Edits to an antibody against a DUF427 domain-containing protein

The surface this antibody Fv covers on its target, a bacterial DUF427 domain-containing protein, is made of a short helical turn and the strands and loops around it. Every structure and binding outcome here is a computer prediction, not a measurement.

Target sequence: MSKSPGHQKWPDHQVREEPLRQPMEVEVEGMVVASSADVIKVVEDKSPVRYYFPRTDVRTDKLKRSQTTTECPFKGTASYYSLNVGERQLDDAIWSYEDPYDEHQALKGRMAFYDEKFPEIHVRPKS

Starting antibody: VH: QITLKESGPTLVKPTQTLTLTCTFSGFSLSEHDVLVSWIRQPPGKALEWLALIWLDDYTANNPSLKSRLTVTKDTSKNQVVLTMTNMDPVDTATYYCARMQSNSYFDYWGQGTLVTVSS VL: DIQMTQSPSSLSTSVGDRVTITCRASQGVHGALAWYQQKPGKAPKLLIYEATSLQSGVASRFSGSGSGTDFTFTISSLQPEDVATYFCQQIYKVPYTFGQGTKLEIK

This is the structural model for those sequences.
């Protein structure tokens, strides 16, 4: 397994992946848009905790692909999606690494929700 | 003007590979919120969802058919192609392609093409 | 996979009658459910989406209700052109499974 460009340059930067057994859900304005017992929790230095949902567990009918991309030196290029719930569109509220670096292949195609930017998005344990 | 049309062979022998093409107009898979699915219906029976393809070539197959299914696309031709291996008489069905856009469910369907699997 | 079970499998009733068809999901799908009408030799036609929303161009006698696991499709006053097979479908999780269908006929 080769090191990402970021880890080659900053070898002490931690990006830890933790598969969760705890069922998780994402709720926006009363609507559950994702629900999974197969979530990967990512704890990364200097970043909020992120929850990566399998794409098959996300309401794909609520997504609209954006032209926005960003680059993570540890994970790769992130693609963004807007989230449509009712008459609300939350621009670039979801990202995914479609081709992550080797050390983070477990995240491939999974979706994370930008709940720190959009307080309407609630990522939580499913009771 | 949104249309989908299935094309391909109508008769296939057992063990052969079926290749069906969905040709569509009035939308593009390069749009952010569109996916195309293949759905089949044996004569007189229920609809069965087979597979989808979405932007970035993301695909998902019905697990009951596992590795028999491959879905590919040609965005420049507005085409989606289903390949289904090892055909059997129980696979005789009308095959549909249908699209789903954000908040729309499967709102547009092709007319369907009957594929008969027989010696 | 989420299994969708419709009831009844067939129904014969009179013009003007109220028709009720039910659909049960094997696990919760919240509101991610559609109802389709299919006439012989034709592709399915979307009638109801998100459990309760009427598709554009669909007659107001058609309606849907329910959430979670139990869903109901209703025709308030049956018309002759409503003879068809009706299917529910969930789109909560792949594979997007259909109910086995309900064949509706007029006595």
């Amino acid at each position: 397994m080769s090191k990402s460009p970021g880890h080659q340059k900053w070898p002490d930067h931690q990006v830890r992946e933790e598969p969760l057994r705890q069922p998780m859900e994402v709720e926006v304005e009363g609507m559950v848009v994702a629900s999974s017992a197969d979530v990967i929790k990512v704890v990364e230095d200097k970043s909020p905790v992120r929850y990566y949902f399998p794409r098959t567990d996300v309401r794909t009918d609520k997504l609209k692909r954006s032209q926005t991309t960003t680059e993570c030196p540890f994970k790769g290029t992130a693609s963004y999606y807007s989230l449509n719930v009712g008459e609300r569109q939350l621009d670039d509220a979801i990202w995914s690494y479609e081709d992550p670096y080797d050390e983070h292949q477990a995240l491939k195609g999974r979706m994370a929700f930008y709940d720190e930017k959009f307080p309407e998005i609630h990522v939580r344990p499913k009771s | 003007q949104i249309t989908l049309k299935e094309s391909g062979p109508t008769l296939v022998k057992p063990t052969q590979t079926l290749t069906l093409t969905c040709t569509f107009s009035g939308f593009s898979l390069s749009e952010h919120d569109v996916l195309v699915s293949w759905i089949r219906q044996p004569p007189g029976k229920a609809l069965e969802w087979l597979a989808l393809i979405w932007l970035d070539d993301y695909t998902a197959n019905n697990p009951s058919l596992k590795s028999r299914l491959t879905v590919t696309k040609d965005t420049s031709k507005n085409q989606v192609v289903l390949t289904m291996t090892n055909m059997d008489p129980v696979d005789t069905a009308t095959y549909y392609c249908a699209r789903m856009q954000s908040n729309s469910y499967f709102d547009y369907w092709g007319q369907g093409t009957l594929v008969t699997v027989s010696s | 996979d989420i299994q969708m079970t419709q009831s009844p499998s067939s129904l014969s009733t009179s013009v003007g009658d109220r028709v009720t068809i039910t659909c049960r999901a094997s696990q919760g799908v919240h509101g991610a459910l559609a109802w389709y009408q299919q006439k012989p030799g034709k592709a399915p036609k979307l009638l109801i989406y998100e459990a309760t929303s009427l598709q554009s161009g669909v007659a107001s006698r058609f309606s849907g209700s329910g959430s979670g696991t139990d869903f109901t499709f209703t025709i308030s006053s049956l018309q002759p052109e409503d003879v068809a097979t009706y299917f529910c479908q969930q789109i909560y999780k792949v594979p997007y499974t259909f109910g086995q269908g309900t064949k509706l006929e007029i006595k």

Residues are numbered sequentially along each chain, not by an antibody scheme. Each round edits the baseline, the best design so far, and is judged against it.

Is it true that heavy-chain p.Asp56Gly would leave binding unaffected? No, predicted binding drops, and the starting design remains the baseline. This CDR-H2 edit removes a negatively charged side chain and gives the backbone more freedom. Neither version has a reliable placement on the target, so no particular contact can be blamed.

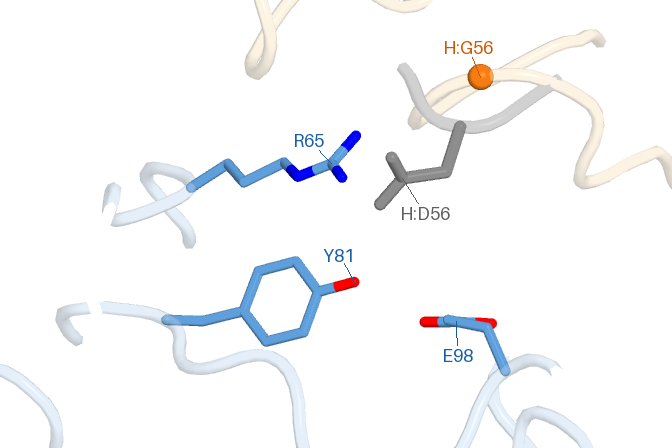
Heavy-chain p.Asp56Gly is shown with the old side chain in gray, the new residue in orange, and target Arg65, Tyr81 and Glu98 in blue. Throughout, dashed lines are the polar contacts of just the one model drawn; some don't hold up in repeat predictions, and the text doesn't count them.

Does light-chain p.Lys93Asn make the antibody bind better? No, it is predicted to bind worse, so the lysine stays. A long, positive side chain in CDR-L3 becomes a short, neutral amide. Reach or charge could matter, but both complexes are too uncertain to say which.

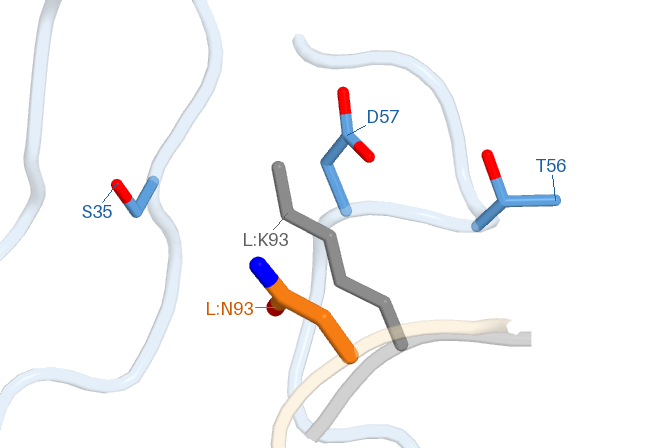
Light-chain p.Lys93Asn is shown with target Ser35, Thr56 and Asp57.

Might heavy-chain p.Asn103Asp + light-chain p.Val94Thr make this a weaker binder? Yes, it is weaker in the prediction, and neither edit is kept. Both roughly preserve shape, the first adding a negative charge to CDR-H3 and the second a hydroxyl to CDR-L3. Their effects cannot be separated, and there are no dependable contacts to consult.

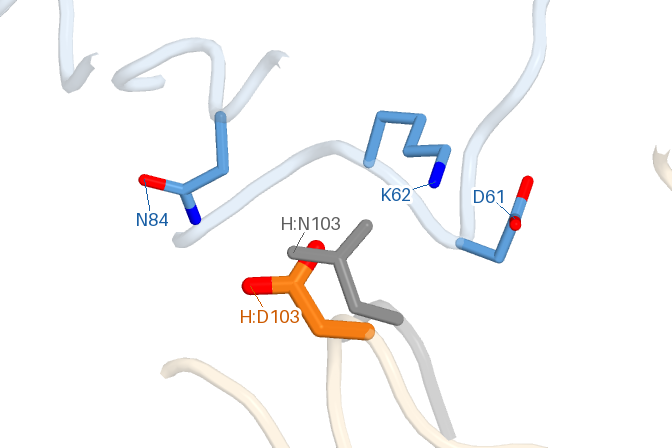
Heavy-chain p.Asn103Asp is shown with target Asp61, Lys62 and Asn84.

In what direction, if any, would heavy-chain p.Asn103Tyr move binding? Downward, as computed, so the baseline stands. A large aromatic ring replaces a compact amide in CDR-H3. The bulk may be hard to accommodate, though neither design settles on the target clearly enough to show this.

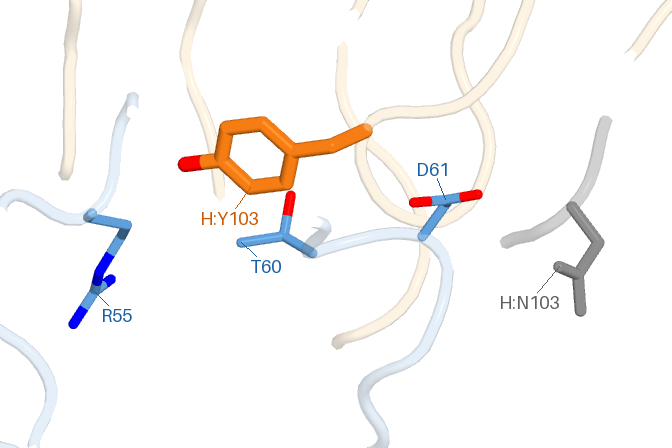
Heavy-chain p.Asn103Tyr is shown with target Arg55, Thr60 and Asp61, the old binder laid onto the new pose.

Does light-chain p.Val94Lys undermine the baseline's hold on the target? Yes, predicted binding weakens, and the valine stays. The edit trades a small, branched hydrophobic group in CDR-L3 for a flexible, charged one that is costly to bury. With the docking uncertain before and after, the cause remains open.

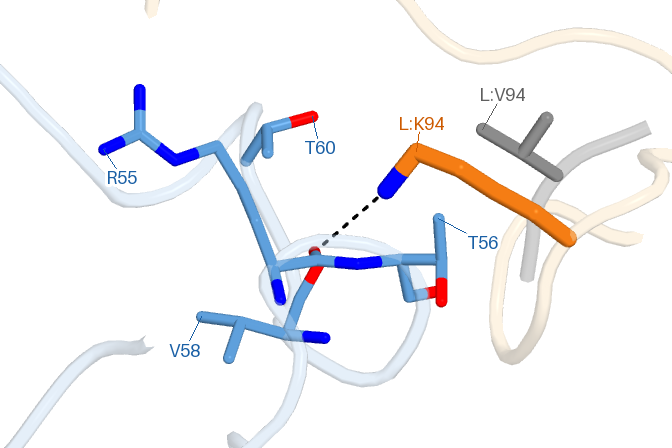
Light-chain p.Val94Lys is shown with target Arg55, Thr56, Val58 and Thr60.

What happens to binding if we go with light-chain p.Glu50Asp? It is expected to get weaker, so the edit is dropped. This CDR-L2 position keeps its negative charge but becomes one carbon shorter. That suggests reach matters, although neither version gives a trustworthy structure to confirm it.

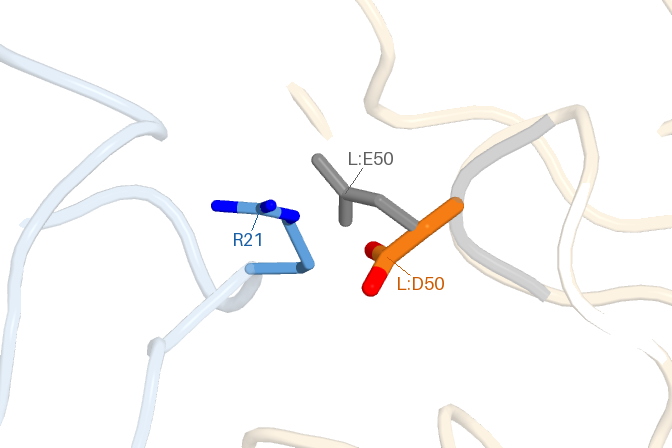
Light-chain p.Glu50Asp is shown with target Arg21, the old binder superimposed on the new pose.

Would heavy-chain p.Asp56Arg + light-chain p.Ile91Val leave binding as it is? No, modelled binding falls, and both are set aside. One reverses a charge in CDR-H2, while the other trims a carbon from a hydrophobic side chain in CDR-L3. The binding position stays unresolved, and the loss cannot be assigned to either edit.

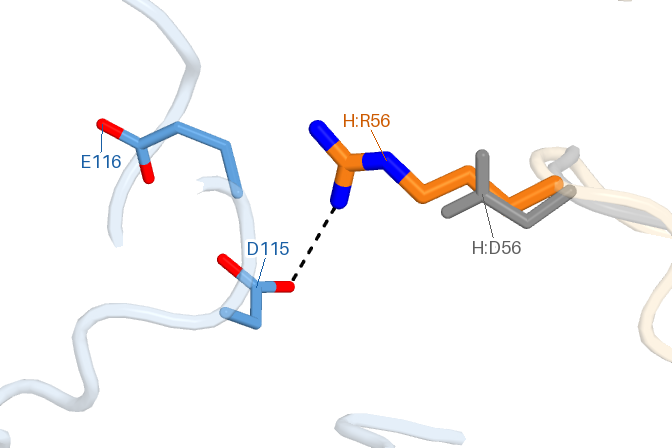
Heavy-chain p.Asp56Arg is shown with target Asp115 and Glu116, the old binder laid onto the new pose.

Does light-chain p.Glu50Met improve binding? No, the prediction is worse, and the glutamate stays. Methionine offers similar length without the charge. Since aspartate also loses ground, this position may need both length and acidity, but again no reliable contacts support the inference.

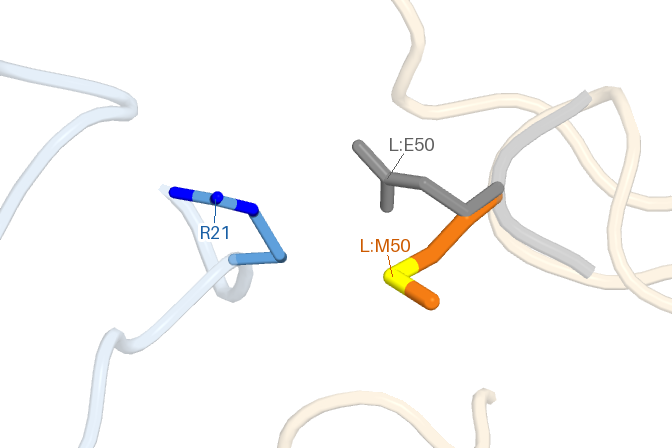
Light-chain p.Glu50Met is shown with target Arg21, the old binder superimposed on the new pose.

Could heavy-chain p.Ser102Thr make the antibody a weaker binder? Not weaker; it is predicted to be stronger, in fact, and becomes the baseline. Where the serine version has no convincing placement, this one has a defined interface. Heavy-chain Thr102, in CDR-H3, rests against target Lys62 and Asn84 and hydrogen-bonds to the backbone of target Leu63. Threonine keeps serine's hydroxyl and adds a methyl group, which plausibly fills space and steadies the hydroxyl where the target's helical turn meets a strand.

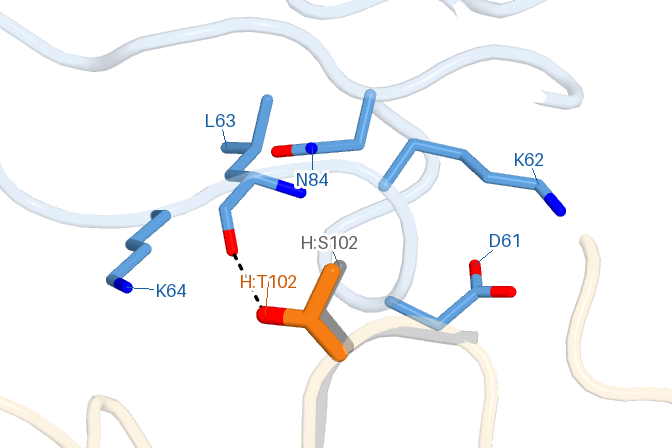
Heavy-chain p.Ser102Thr is shown with target Asp61, Lys62, Leu63, Lys64 and Asn84.

Which way, if at all, would heavy-chain p.Asn103Lys shift binding? Sharply downward in the prediction, so the asparagine stays. In the baseline, heavy-chain Asn103 makes a backbone-to-backbone hydrogen bond with target Asp61 and another hydrogen bond to target Lys62, both in the helical turn. With lysine, the antibody no longer docks reliably. Repulsion from target Lys62 may contribute, but tyrosine also fares worse, as does aspartate within a pair. The broader inference is that a compact, neutral amide suits this spot.

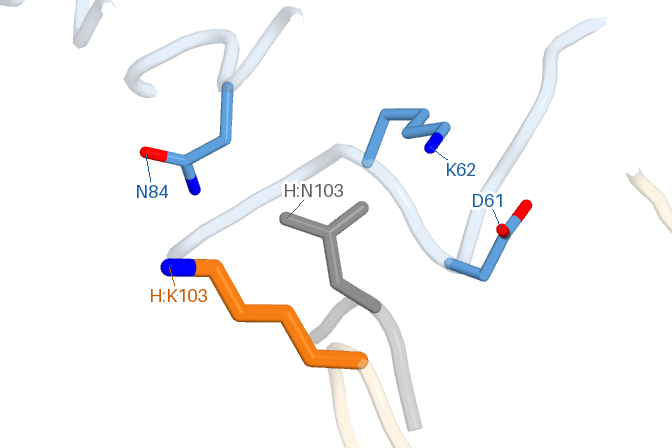
Heavy-chain p.Asn103Lys is shown with target Asp61, Lys62 and Asn84.

Does light-chain p.Tyr92Phe undermine what the baseline already does well? No, it builds on it, with a large predicted gain that is carried forward. The CDR-L3 tyrosine lies against target strand residues Val32 and Ser35 and hydrogen-bonds to the latter. Phenylalanine gives up that bond, keeps both packing contacts and also meets target Arg59. A hydroxyl must shed water and find suitable geometry at an interface, so removing it may let the ring sit more snugly.

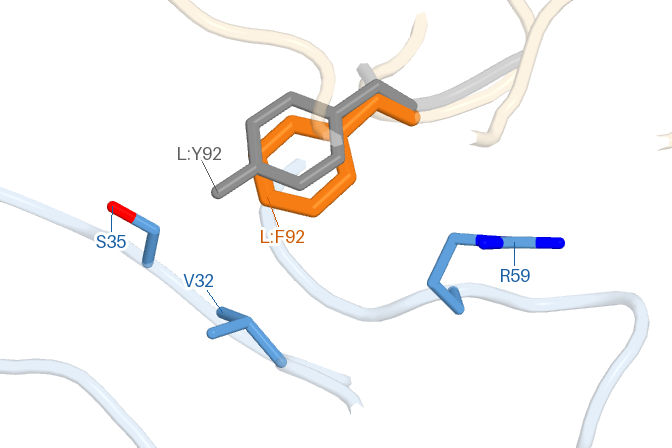
Light-chain p.Tyr92Phe is shown with target Val32, Ser35 and Arg59.

What happens to binding with heavy-chain p.His32Asn + heavy-chain p.Leu55Phe? Computed binding improves greatly, and both edits enter the baseline. In CDR-H1, asparagine does what histidine does, lying against target Arg65 and making the same hydrogen bonds to its backbone. In CDR-H2, leucine touches only target Arg65, whereas phenylalanine also reaches target Leu63 and Tyr81.

Their neighbors adjust too. Heavy-chain Trp54 leaves target Leu63 and Tyr81 and gains a hydrogen bond to target Thr60. Heavy-chain Asp56 exchanges its salt bridge with target Arg65 for packing and comes near the like-charged target Glu98. Broader aromatic coverage of the strands is a plausible source of the gain, but neither edit is tested alone, so the credit belongs to the pair.

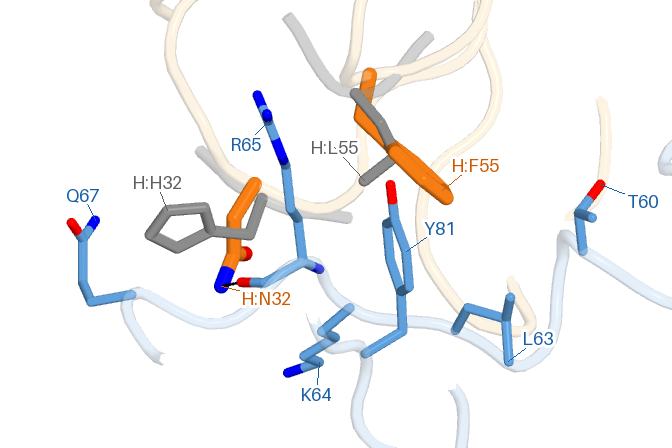
Heavy-chain p.His32Asn + heavy-chain p.Leu55Phe are shown with target Thr60, Leu63, Lys64, Arg65, Gln67 and Tyr81.

Is it true that heavy-chain p.Asp56Gly would make no difference on this baseline? No, predicted binding drops, and the aspartate is retained. It forms a salt bridge with target Arg55, hydrogen-bonds to target Tyr81 and touches target Arg65 and Glu98. Glycine holds no lasting contact. Heavy-chain Phe55 also cedes target Leu63 and Tyr81 to heavy-chain Trp54, which loses its bond to target Thr60. The aspartate seems to anchor CDR-H2 well enough to outweigh the nearby negative charge.

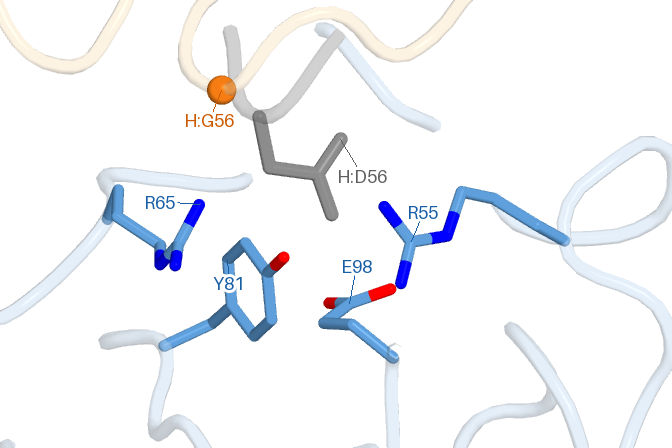
Heavy-chain p.Asp56Gly is shown with target Arg55, Arg65, Tyr81 and Glu98.

Does light-chain p.Ala32Val make the antibody bind better? No, it is predicted to bind far worse, so the alanine stays. Either side chain in CDR-L1 touches target Arg59, but with valine, heavy-chain Tyr105 loses its hydrogen bond to that arginine. Target Thr60 also loses its bond to heavy-chain Trp54, while gaining one to light-chain Tyr96 and a contact with heavy-chain Leu35. The extra bulk may nudge target Arg59 and disturb the fit across both chains.

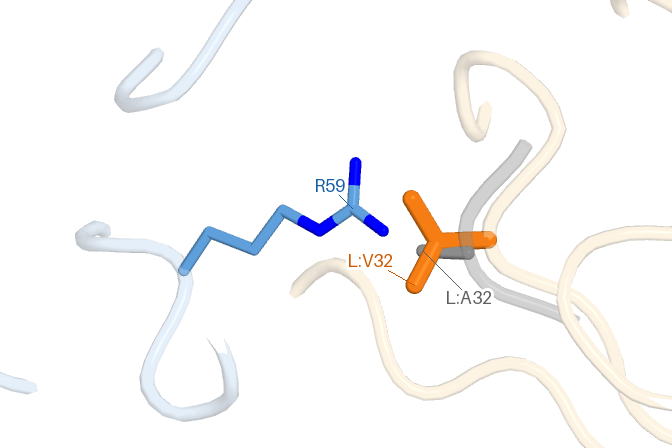
Light-chain p.Ala32Val is shown with target Arg59.

The best design overall carries heavy-chain p.His32Asn + p.Leu55Phe + p.Ser102Thr and light-chain p.Tyr92Phe. It has a confidently modelled interface and is predicted to bind far better than the start.

Its sequence: VH: QITLKESGPTLVKPTQTLTLTCTFSGFSLSENDVLVSWIRQPPGKALEWLALIWFDDYTANNPSLKSRLTVTKDTSKNQVVLTMTNMDPVDTATYYCARMQTNSYFDYWGQGTLVTVSS VL: DIQMTQSPSSLSTSVGDRVTITCRASQGVHGALAWYQQKPGKAPKLLIYEATSLQSGVASRFSGSGSGTDFTFTISSLQPEDVATYFCQQIFKVPYTFGQGTKLEIK

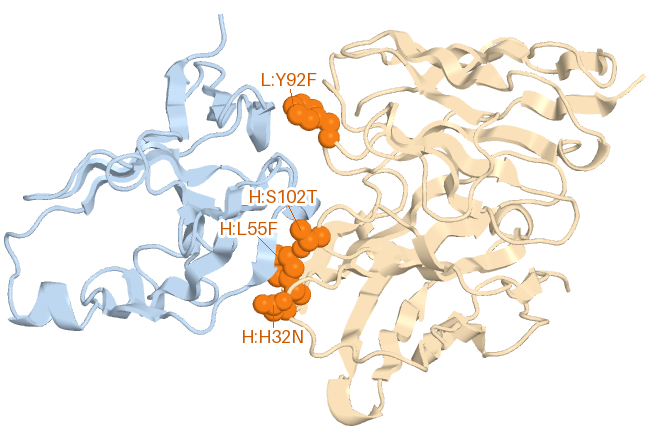
The whole final complex is shown with the target in pale blue, the antibody in pale orange, and side chains that differ from the start as orange spheres.

Around the target's helical turn, the predictions favor compact polar side chains that also use backbone hydrogen bonds: heavy-chain Thr102 and Asn103. On the strands they favor aromatic rings, with light-chain Phe92 against target Val32 and Ser35, and heavy-chain Phe55 against target Leu63, Arg65 and Tyr81, the latter supported only together with heavy-chain Asn32. They also favor acids facing the target's positive charges. In the final complex, heavy-chain Asp56 pairs with target Arg55, and light-chain Glu50 with target Arg59 and Lys62. Light-chain Lys93 and Val94 add hydrogen bonds to the backbone of target Ser35 and Thr56, respectively.

The predictions argue against removing those acids, shortening light-chain Glu50 or Lys93, or putting lysine in place of light-chain Val94. They weigh most heavily against lysine at heavy-chain position 103 and against enlarging light-chain Ala32 to valine, where a small side chain appears to fit best beside target Arg59.